# Designing a nanobody against toxin Y4kP

Our target was toxin Y4kP, from Alphaproteobacteria.

Target sequence: MDEIIWLDEALQDLDDIGSYIALDNVVAAEQVVRRIVEAVALLAWHPKIGRLTADEDTRRLVISGTPYIAFYRLRERIEILAIFHASRKWPEHL

Starting nanobody, numbered sequentially along the chain: QVQLVETGGGLVQPGGSLRLSCTASGFTFSSKGMTWYRQAPGKQRELVAVILSRGYFTNYTDSVRGRFTISRDNTKNMVYLQMNSLKPEDTAVYYCNVLRSSSWGQGTQVTVSS

Predicted structure:
Amino acid sequence: MDEIIWLDEALQDLDDIGSYIALDNVVAAEQVVRRIVEAVALLAWHPKIGRLTADEDTRRLVISGTPYIAFYRLRERIEILAIFHASRKWPEHL
Amino acid sequence: QVQLVETGGGLVQPGGSLRLSCTASGFTFSSKGMTWYRQAPGKQRELVAVILSRGYFTNYTDSVRGRFTISRDNTKNMVYLQMNSLKPEDTAVYYCNVLRSSSWGQGTQVTVSS
């Protein structure tokens, strides 16, 4: 089982998501953050489940039950690079 | 300007405990994620623990999981690191920070030695 490492940018994305939702519903914010964290944690068991992006190094994982997508890459550990809303255009480089 | 003051470090024997404290100012503390990092001599600084602004997400590097607990008190602008079952490999200067910030305090030395 590979270790999950959250890079600072992904942690900031997660915090921003929680804060944004909490403006309307604090309980929903916690539930969405928890769902993202749980989905990312499954990568330790299934590291290649996310689809490769065009750069063939970064993978994306759709977070079921949320409008969010996790971007990650496989190194010695699984590195979580970003969490973006599905309607957002992906940056060309992460 | 972000200002960070770490306290609570010291010399302890293996298996001992310490509680680190971080006083933060110069920003809206309750809206920011907070971190603890450590740096041993000759090594790169590494993330130890993170707590997000609302406190419902914490995470730890594997080497400290189950032994260290990060917490925060938004009414006092304080972040804490409870360190239990300390090992010689935990010897380092410990720094708190705002998530993604490049400003650092002086840190607090933790030395675990028999």
């Amino acid at each position: 089982m590979d270790e999950i490492i959250w890079l600072d940018e992904a942690l900031q994305d997660l915090d921003d998501i929680g804060s944004y939702i909490a403006l309307d519903n604090v309980v929903a914010a916690e539930q969405v953050v928890r769902r993202i964290v749980e989905a990312v944690a499954l990568l330790a068991w299934h590291p290649k489940i996310g689809r490769l992006t065009a750069d063939e190094d970064t993978r994306r994982l759709v977070i079921s039950g949320t409008p969010y997508i996790a971007f990650y890459r496989l190194r010695e550990r699984i590195e979580i690079l970003a969490i973006f809303h599905a309607s957002r255009k992906w940056p060309e480089h992460l | 300007q972000v200002q960070l003051v770490e306290t609570g470090g010291g010399l302890v024997q293996p298996g001992g405990s310490l509680r680190l404290s971080c006083t933060a100012s110069g920003f809206t503390f309750s809206s920011k994620g907070m971190t603890w990092y450590r740096q041993a001599p000759g090594k790169q600084r590494e993330l130890v623990a993170v707590i997000l602004s609302r406190g419902y997400f914490t995470n730890y590097t594997d080497s400290v999981r189950g032994r260290f607990t990060i917490s925060r008190d938004n009414t006092k602008n304080m972040v804490y690191l409870q360190m239990n079952s300390l090992k010689p490999e935990d010897t380092a200067v410990y720094y708190c920070n705002v998530l993604r910030s490049s400003s650092w305090g002086q840190g607090t030395q933790v030395t675990v030695s028999s």

All the structures and binding effects you will meet here were computed by a model, not measured.

## The CDR3 and CDR2 contacts

We began with R100N in the nanobody's CDR3, and predicted binding was much weaker. Arg100 had lain against the target's Asp8, Glu9 and Gln12, while the variant found no reliable pose. Short, neutral asparagine probably suited this acidic patch less than a long, positive side chain.

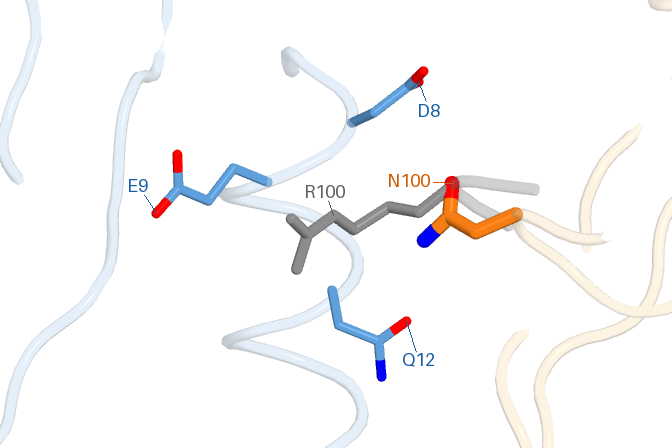
R100N beside target Asp8, Glu9 and Gln12, with the old side chain gray, the new one orange and target residues blue. These views use one predicted model apiece and draw its polar contacts as dashes; only those that persist from model to model count as bonds in the text.

Round two combined S53T, Y56I, F57V and R100N, and it underperformed badly in silico. In CDR2, Ser53 had hydrogen-bonded to target Asp15, Tyr56 had touched Glu30 and Val33, and Phe57 had covered Leu14 and Val37. The model could not place this variant confidently, and we could not divide the blame.

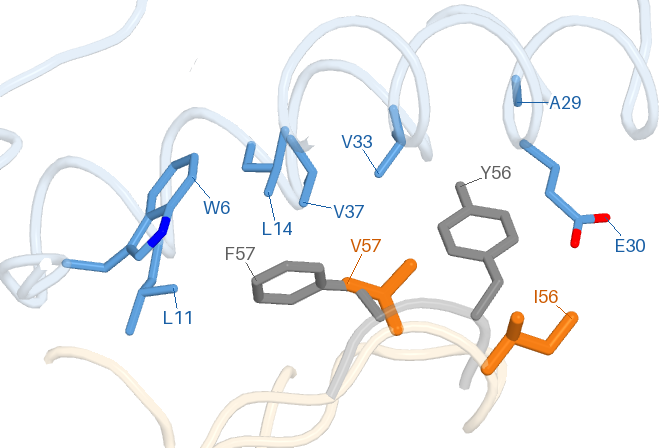
F57V and Y56I laid onto the earlier pose, near target Leu14, Glu30, Val33 and Val37.

Next came L99K, with a strongly negative predicted effect. Leu99 in CDR3 had rested on the target's Asp8, Leu11 and Gln12, and lysine left the pose uncertain. Despite the nearby acid, a charge may have been a poor cover for greasy Leu11.

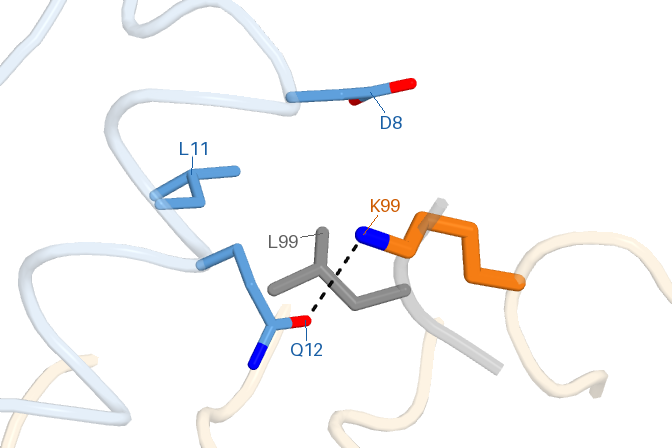
L99K beside target Asp8, Leu11 and Gln12.

F57Q gave a far poorer predicted binder, without a dependable pose. A polar amide had replaced the ring lying on target Leu14 and Val37, presumably giving up hydrophobic packing.

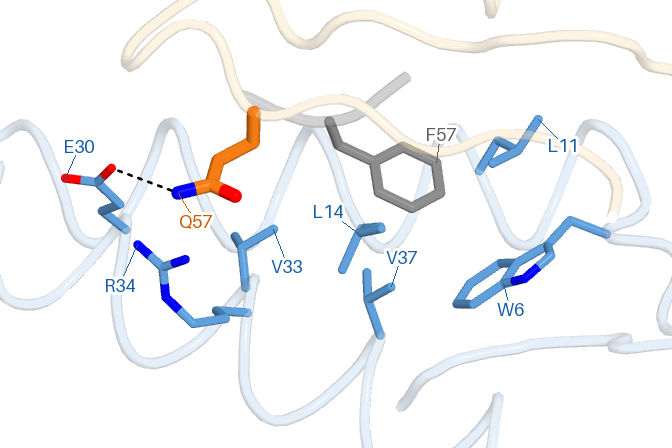
F57Q among target Trp6, Leu11, Leu14 and Val37.

With S53Y, Y56M, F57M and N59Y together, predicted binding was weaker. These mutations removed the serine hydroxyl and the neighbouring rings at 56 and 57, and enlarged Asn59, which had only grazed target Trp6. No trustworthy pose emerged to separate their effects.

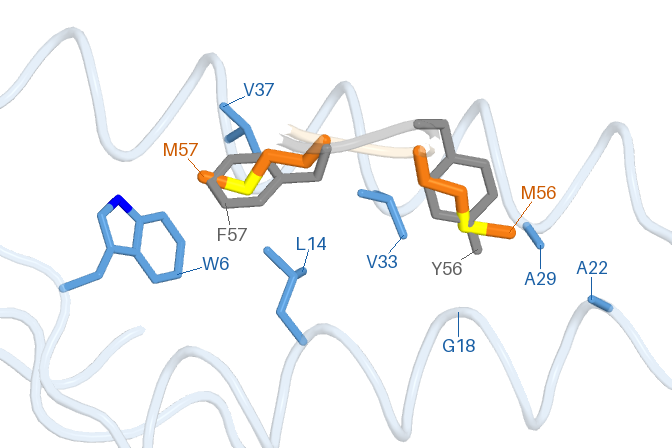
Y56M and F57M near target Trp6, Leu14, Val33 and Val37.

In round six, L52I underperformed in silico. Leu52 in CDR2 had sat against target Leu14 and Asp15, whereas the variant had no settled placement. Isoleucine is just as greasy but branches nearer the backbone, so shape probably mattered.

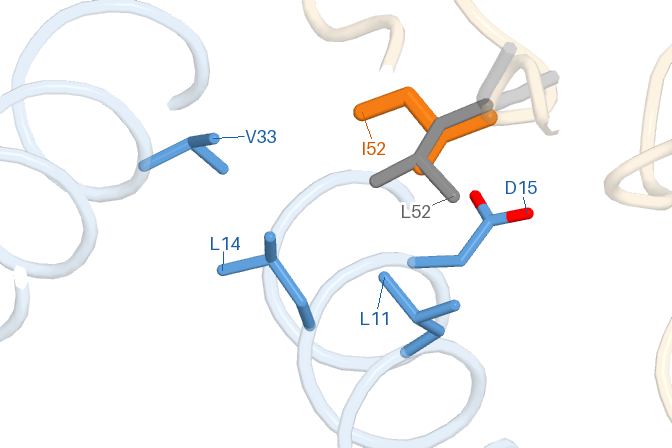
L52I beside target Leu11, Leu14 and Asp15.

## Position 56 and the surrounding contacts

Round seven tried Y56F, and predicted binding was much stronger. The ring kept its contacts with target Glu30 and Val33 and added Ala29. Elsewhere, the binder's Phe57 reached Trp6, while Leu99 lost Asp8. Shedding the hydroxyl may have let the ring settle on a partly nonpolar stretch of helix. This variant replaced the starting design as the parent sequence, the best so far and the basis for further mutations.

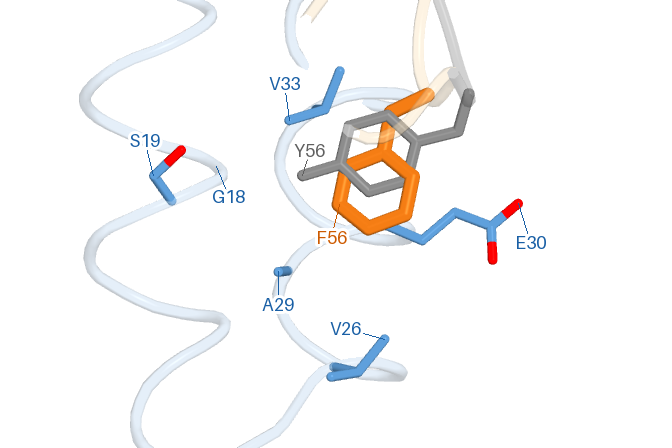
Y56F against target Ala29, Glu30 and Val33.

On that background, the predicted effect of R100N was negative. Arg100 had formed a salt bridge with target Glu9 and touched Asp8 and Gln12, but asparagine kept only Asp8. That supported our reading that reach and charge mattered here.

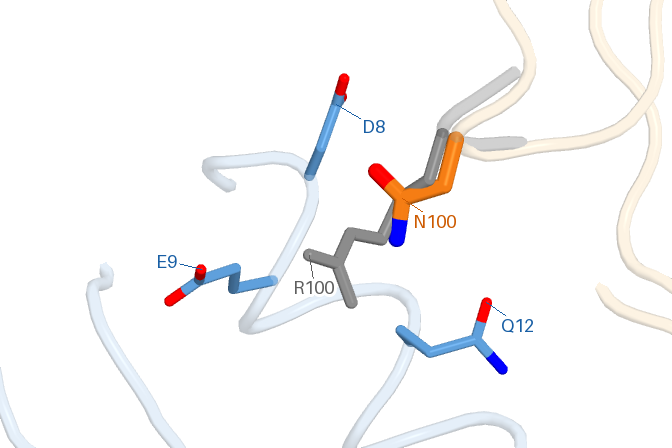
R100N beside target Asp8, Glu9 and Gln12.

Then came R54W in CDR2, a much poorer predicted binder. Arg54 had touched target Ala22, while tryptophan spread over Gly18, Ser19, Ala29, Glu30 and Val33. But notice the neighbours: the binder's Phe56 lost Ala29 and Val33, and Phe57 lost Trp6. The big ring seemed to compete with them for room.

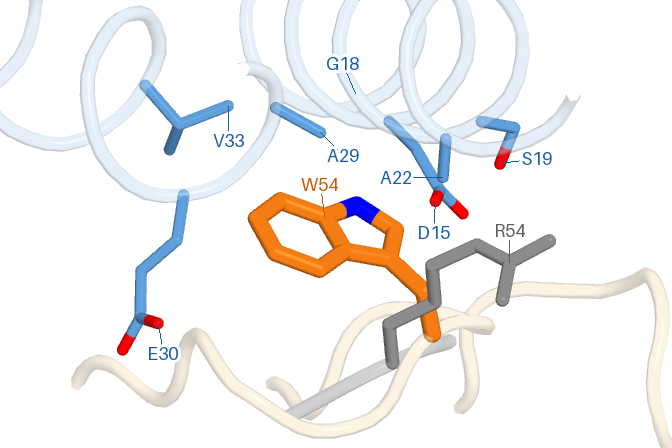
R54W among target Gly18, Ser19, Ala22, Ala29, Glu30 and Val33.

Round ten brought S53K, R54T, F57L and L99K, and predicted binding was far weaker. The parent sequence had used these side chains to engage the target's Asp15, Ala22 and hydrophobic patch around Leu11. The variant had no credible pose. L99K had been costly alone, but its share here was unknown.

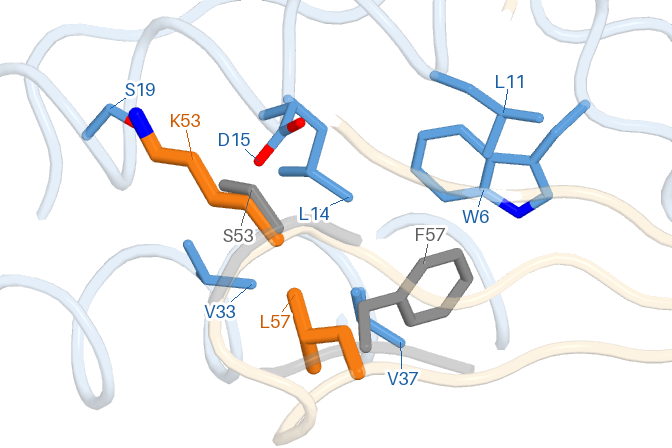
F57L and S53K laid onto the earlier pose, near target Trp6, Leu14, Asp15 and Val37.

F57V alone had a large negative predicted effect. Phenylalanine had spanned the target's Trp6, Leu11, Leu14 and Val37, whereas valine reached only Val33 and Val37. In this arrangement, it was apparently too small to cover the patch.

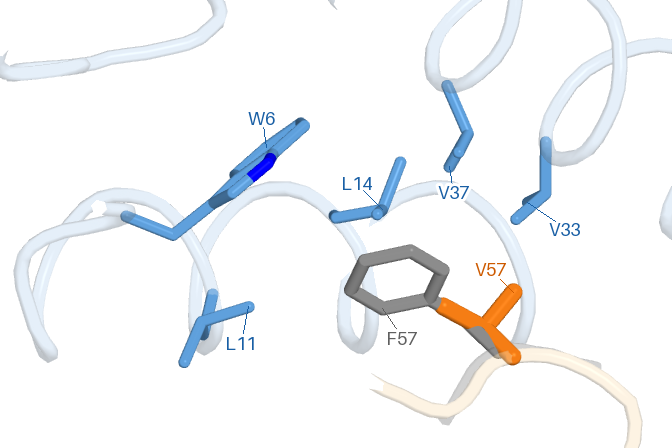
F57V near target Trp6, Leu11, Leu14, Val33 and Val37.

## CDR2 and the target's helical face

Round twelve combined R54W, G55D, F57V and L99Y. It outperformed the parent sequence by a wide margin in silico, and all four mutations were carried forward.

The pose shifted. Position 54 left target Ala22 for Asp15, Gly18, Glu30 and Val33. Val57 retained only Leu14, and Tyr99 kept Leu11 while trading Gln12 for Asp15. Asp55, like the glycine before it, made no lasting contact. The binder's Gly33 and Ser53 lost their hydrogen bonds to Asp15, but its Leu52 gained Leu11, Phe56 gained Arg34, and Asn59 hydrogen-bonded to the backbone of Trp6.

Remember that R54W and F57V had each been costly alone. Perhaps the smaller valine allowed a shift that accommodated tryptophan, though the other two mutations could also have contributed.

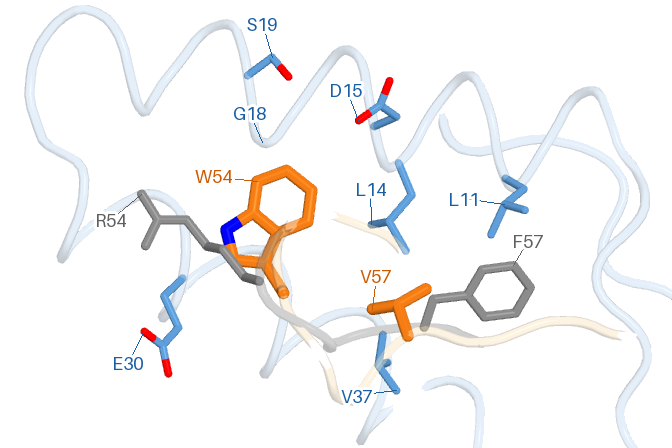
R54W and F57V, with the old binder laid onto the new pose, near target Leu14, Asp15, Gly18 and Glu30.

We then revisited L52I, and predicted binding was much weaker. Leu52 had by then been nestled against target Leu11, Leu14 and Asp15, and isoleucine again gave no reliable pose. Both backgrounds seemed to require leucine's shape.

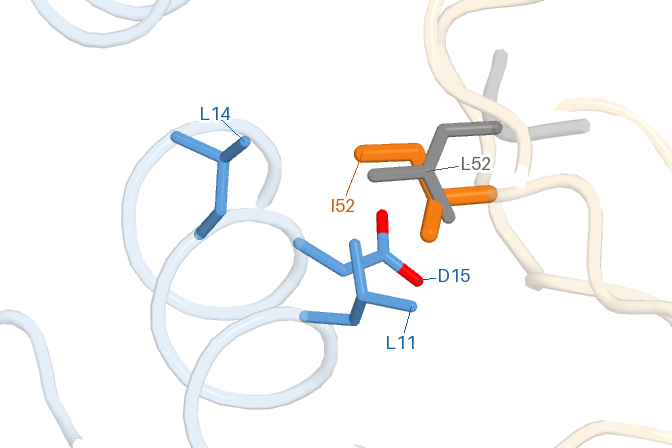
L52I beside target Leu11, Leu14 and Asp15.

The combination of W54R, D55G, F56W and Y99R underperformed heavily in silico. The pose moved, and Arg54 merely brushed the target's Asp15, Ser19 and Ala22. Trp56 traded Arg34 for Val26 and Ala29, while Gly55 made no stable contact. Arg99 left Leu11 and Asp15, forming a salt bridge with Asp8 and a hydrogen bond with Gln12.

The binder's Ser53 regained its bonds to Asp15, but Val50 lost Leu11, Asn59 lost Trp6, and framework Arg65 lost a salt bridge with Glu3. The polar gains apparently could not make up for the losses.

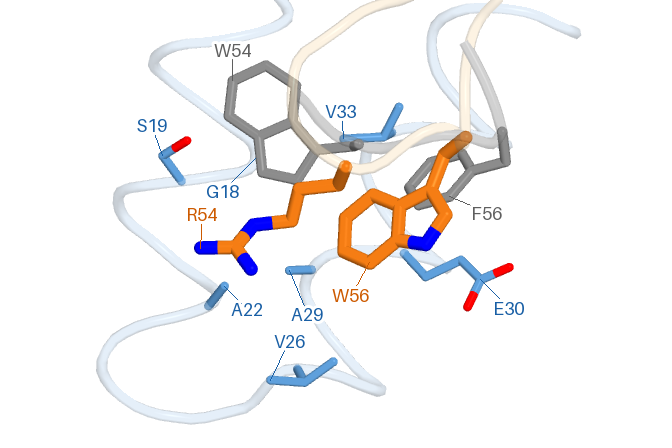
F56W and W54R, with the old binder laid onto the new pose, near target Ser19, Ala22, Val26, Ala29 and Val33.

W54I, F56W, N59R and R100T together made a far poorer predicted binder. Besides altering both CDR2 rings, they replaced Asn59, bonded to target Trp6, and Arg100, which had formed salt bridges with Asp15 and Asp16. Without a convincing pose, no single cause stood out.

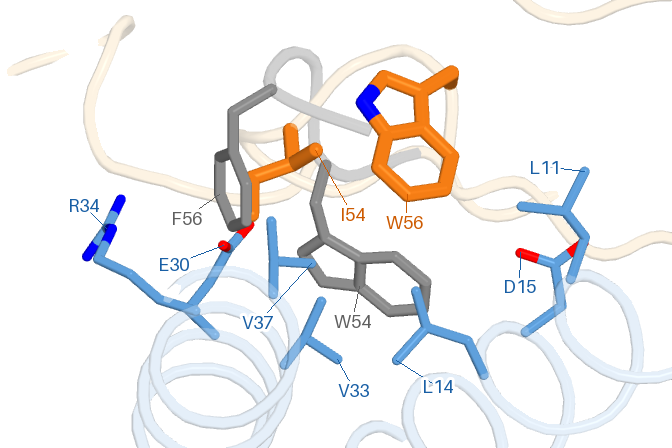
W54I and F56W near target Asp15, Glu30, Val33 and Arg34.

For W54R, F56G, V57P and Y99R, the predicted effect was strongly negative. The rings covering target Val33 and Leu11 were gone, and proline replaced the valine on Leu14. The placement was uncertain, and lost packing or an altered loop shape could each have been responsible.

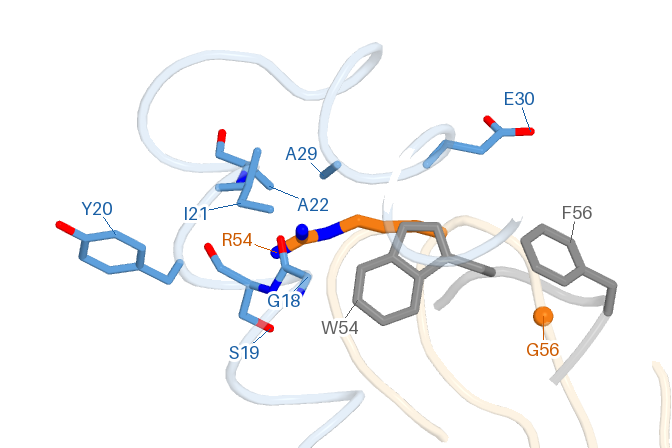
W54R and F56G laid onto the earlier pose, near target Gly18, Ala22, Ala29 and Glu30.

Round seventeen tested W54R by itself, and predicted binding was far weaker. The nanobody took a different pose. Arg54 abandoned tryptophan's site on target Asp15, Gly18, Glu30 and Val33, instead forming salt bridges with Glu9 and Asp13, touching Phe84 and making a backbone hydrogen bond to Asp16. In this background, Trp54 appeared to anchor the arrangement.

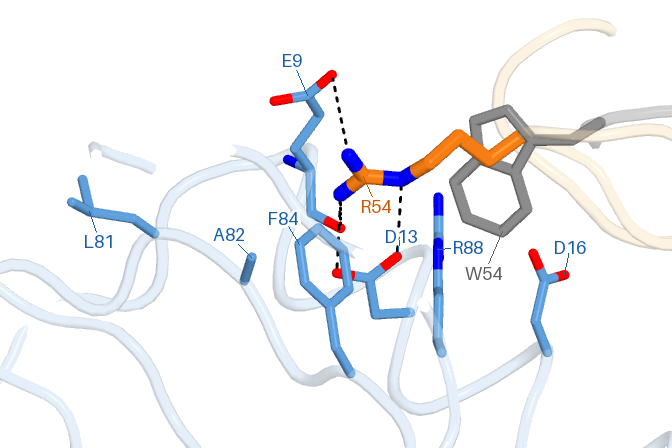
W54R, with the old binder laid onto the new pose, near target Glu9, Asp13, Asp16 and Phe84.

## The interface as a whole

The best design came from round twelve and carried R54W, G55D, Y56F, F57V and L99Y. Its modelled interface was confident, and its predicted binding was much stronger than at the start.

Final nanobody: QVQLVETGGGLVQPGGSLRLSCTASGFTFSSKGMTWYRQAPGKQRELVAVILSWDFVTNYTDSVRGRFTISRDNTKNMVYLQMNSLKPEDTAVYYCNVYRSSSWGQGTQVTVSS

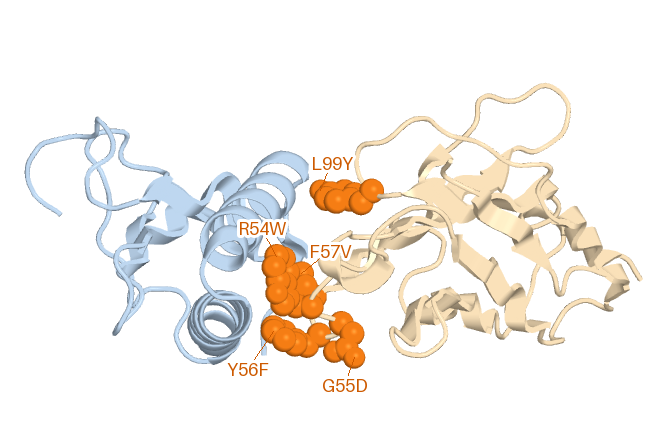
The whole final complex, with the target pale blue, the binder pale orange and side chains that differ from the start as orange spheres.

So what did this target want? The predictions favored hydrophobic cover for its Leu11, Leu14 and Val33, supplied by the binder's Val50, Leu52, Trp54, Phe56, Val57 and Tyr99. Position 52 preferred leucine to isoleucine, and position 56 preferred phenylalanine to tyrosine. Tryptophan at 54 and valine at 57 paid off only within the combination that included Asp55 and Tyr99. With Arg54, position 57 preferred phenylalanine.

Around that core, the predictions favored a long, positive side chain at 100, which in the best design faced target Asp15 and Asp16. The binder's Asn59 added a hydrogen bond to Trp6, and framework Asp62 and Arg65 paired with target Arg77 and Glu3, though none of these was tested alone.

The predictions argued against shortening Arg100, putting glutamine at 57 or a positive charge at 99, and giving up hydrophobic packing for new salt bridges.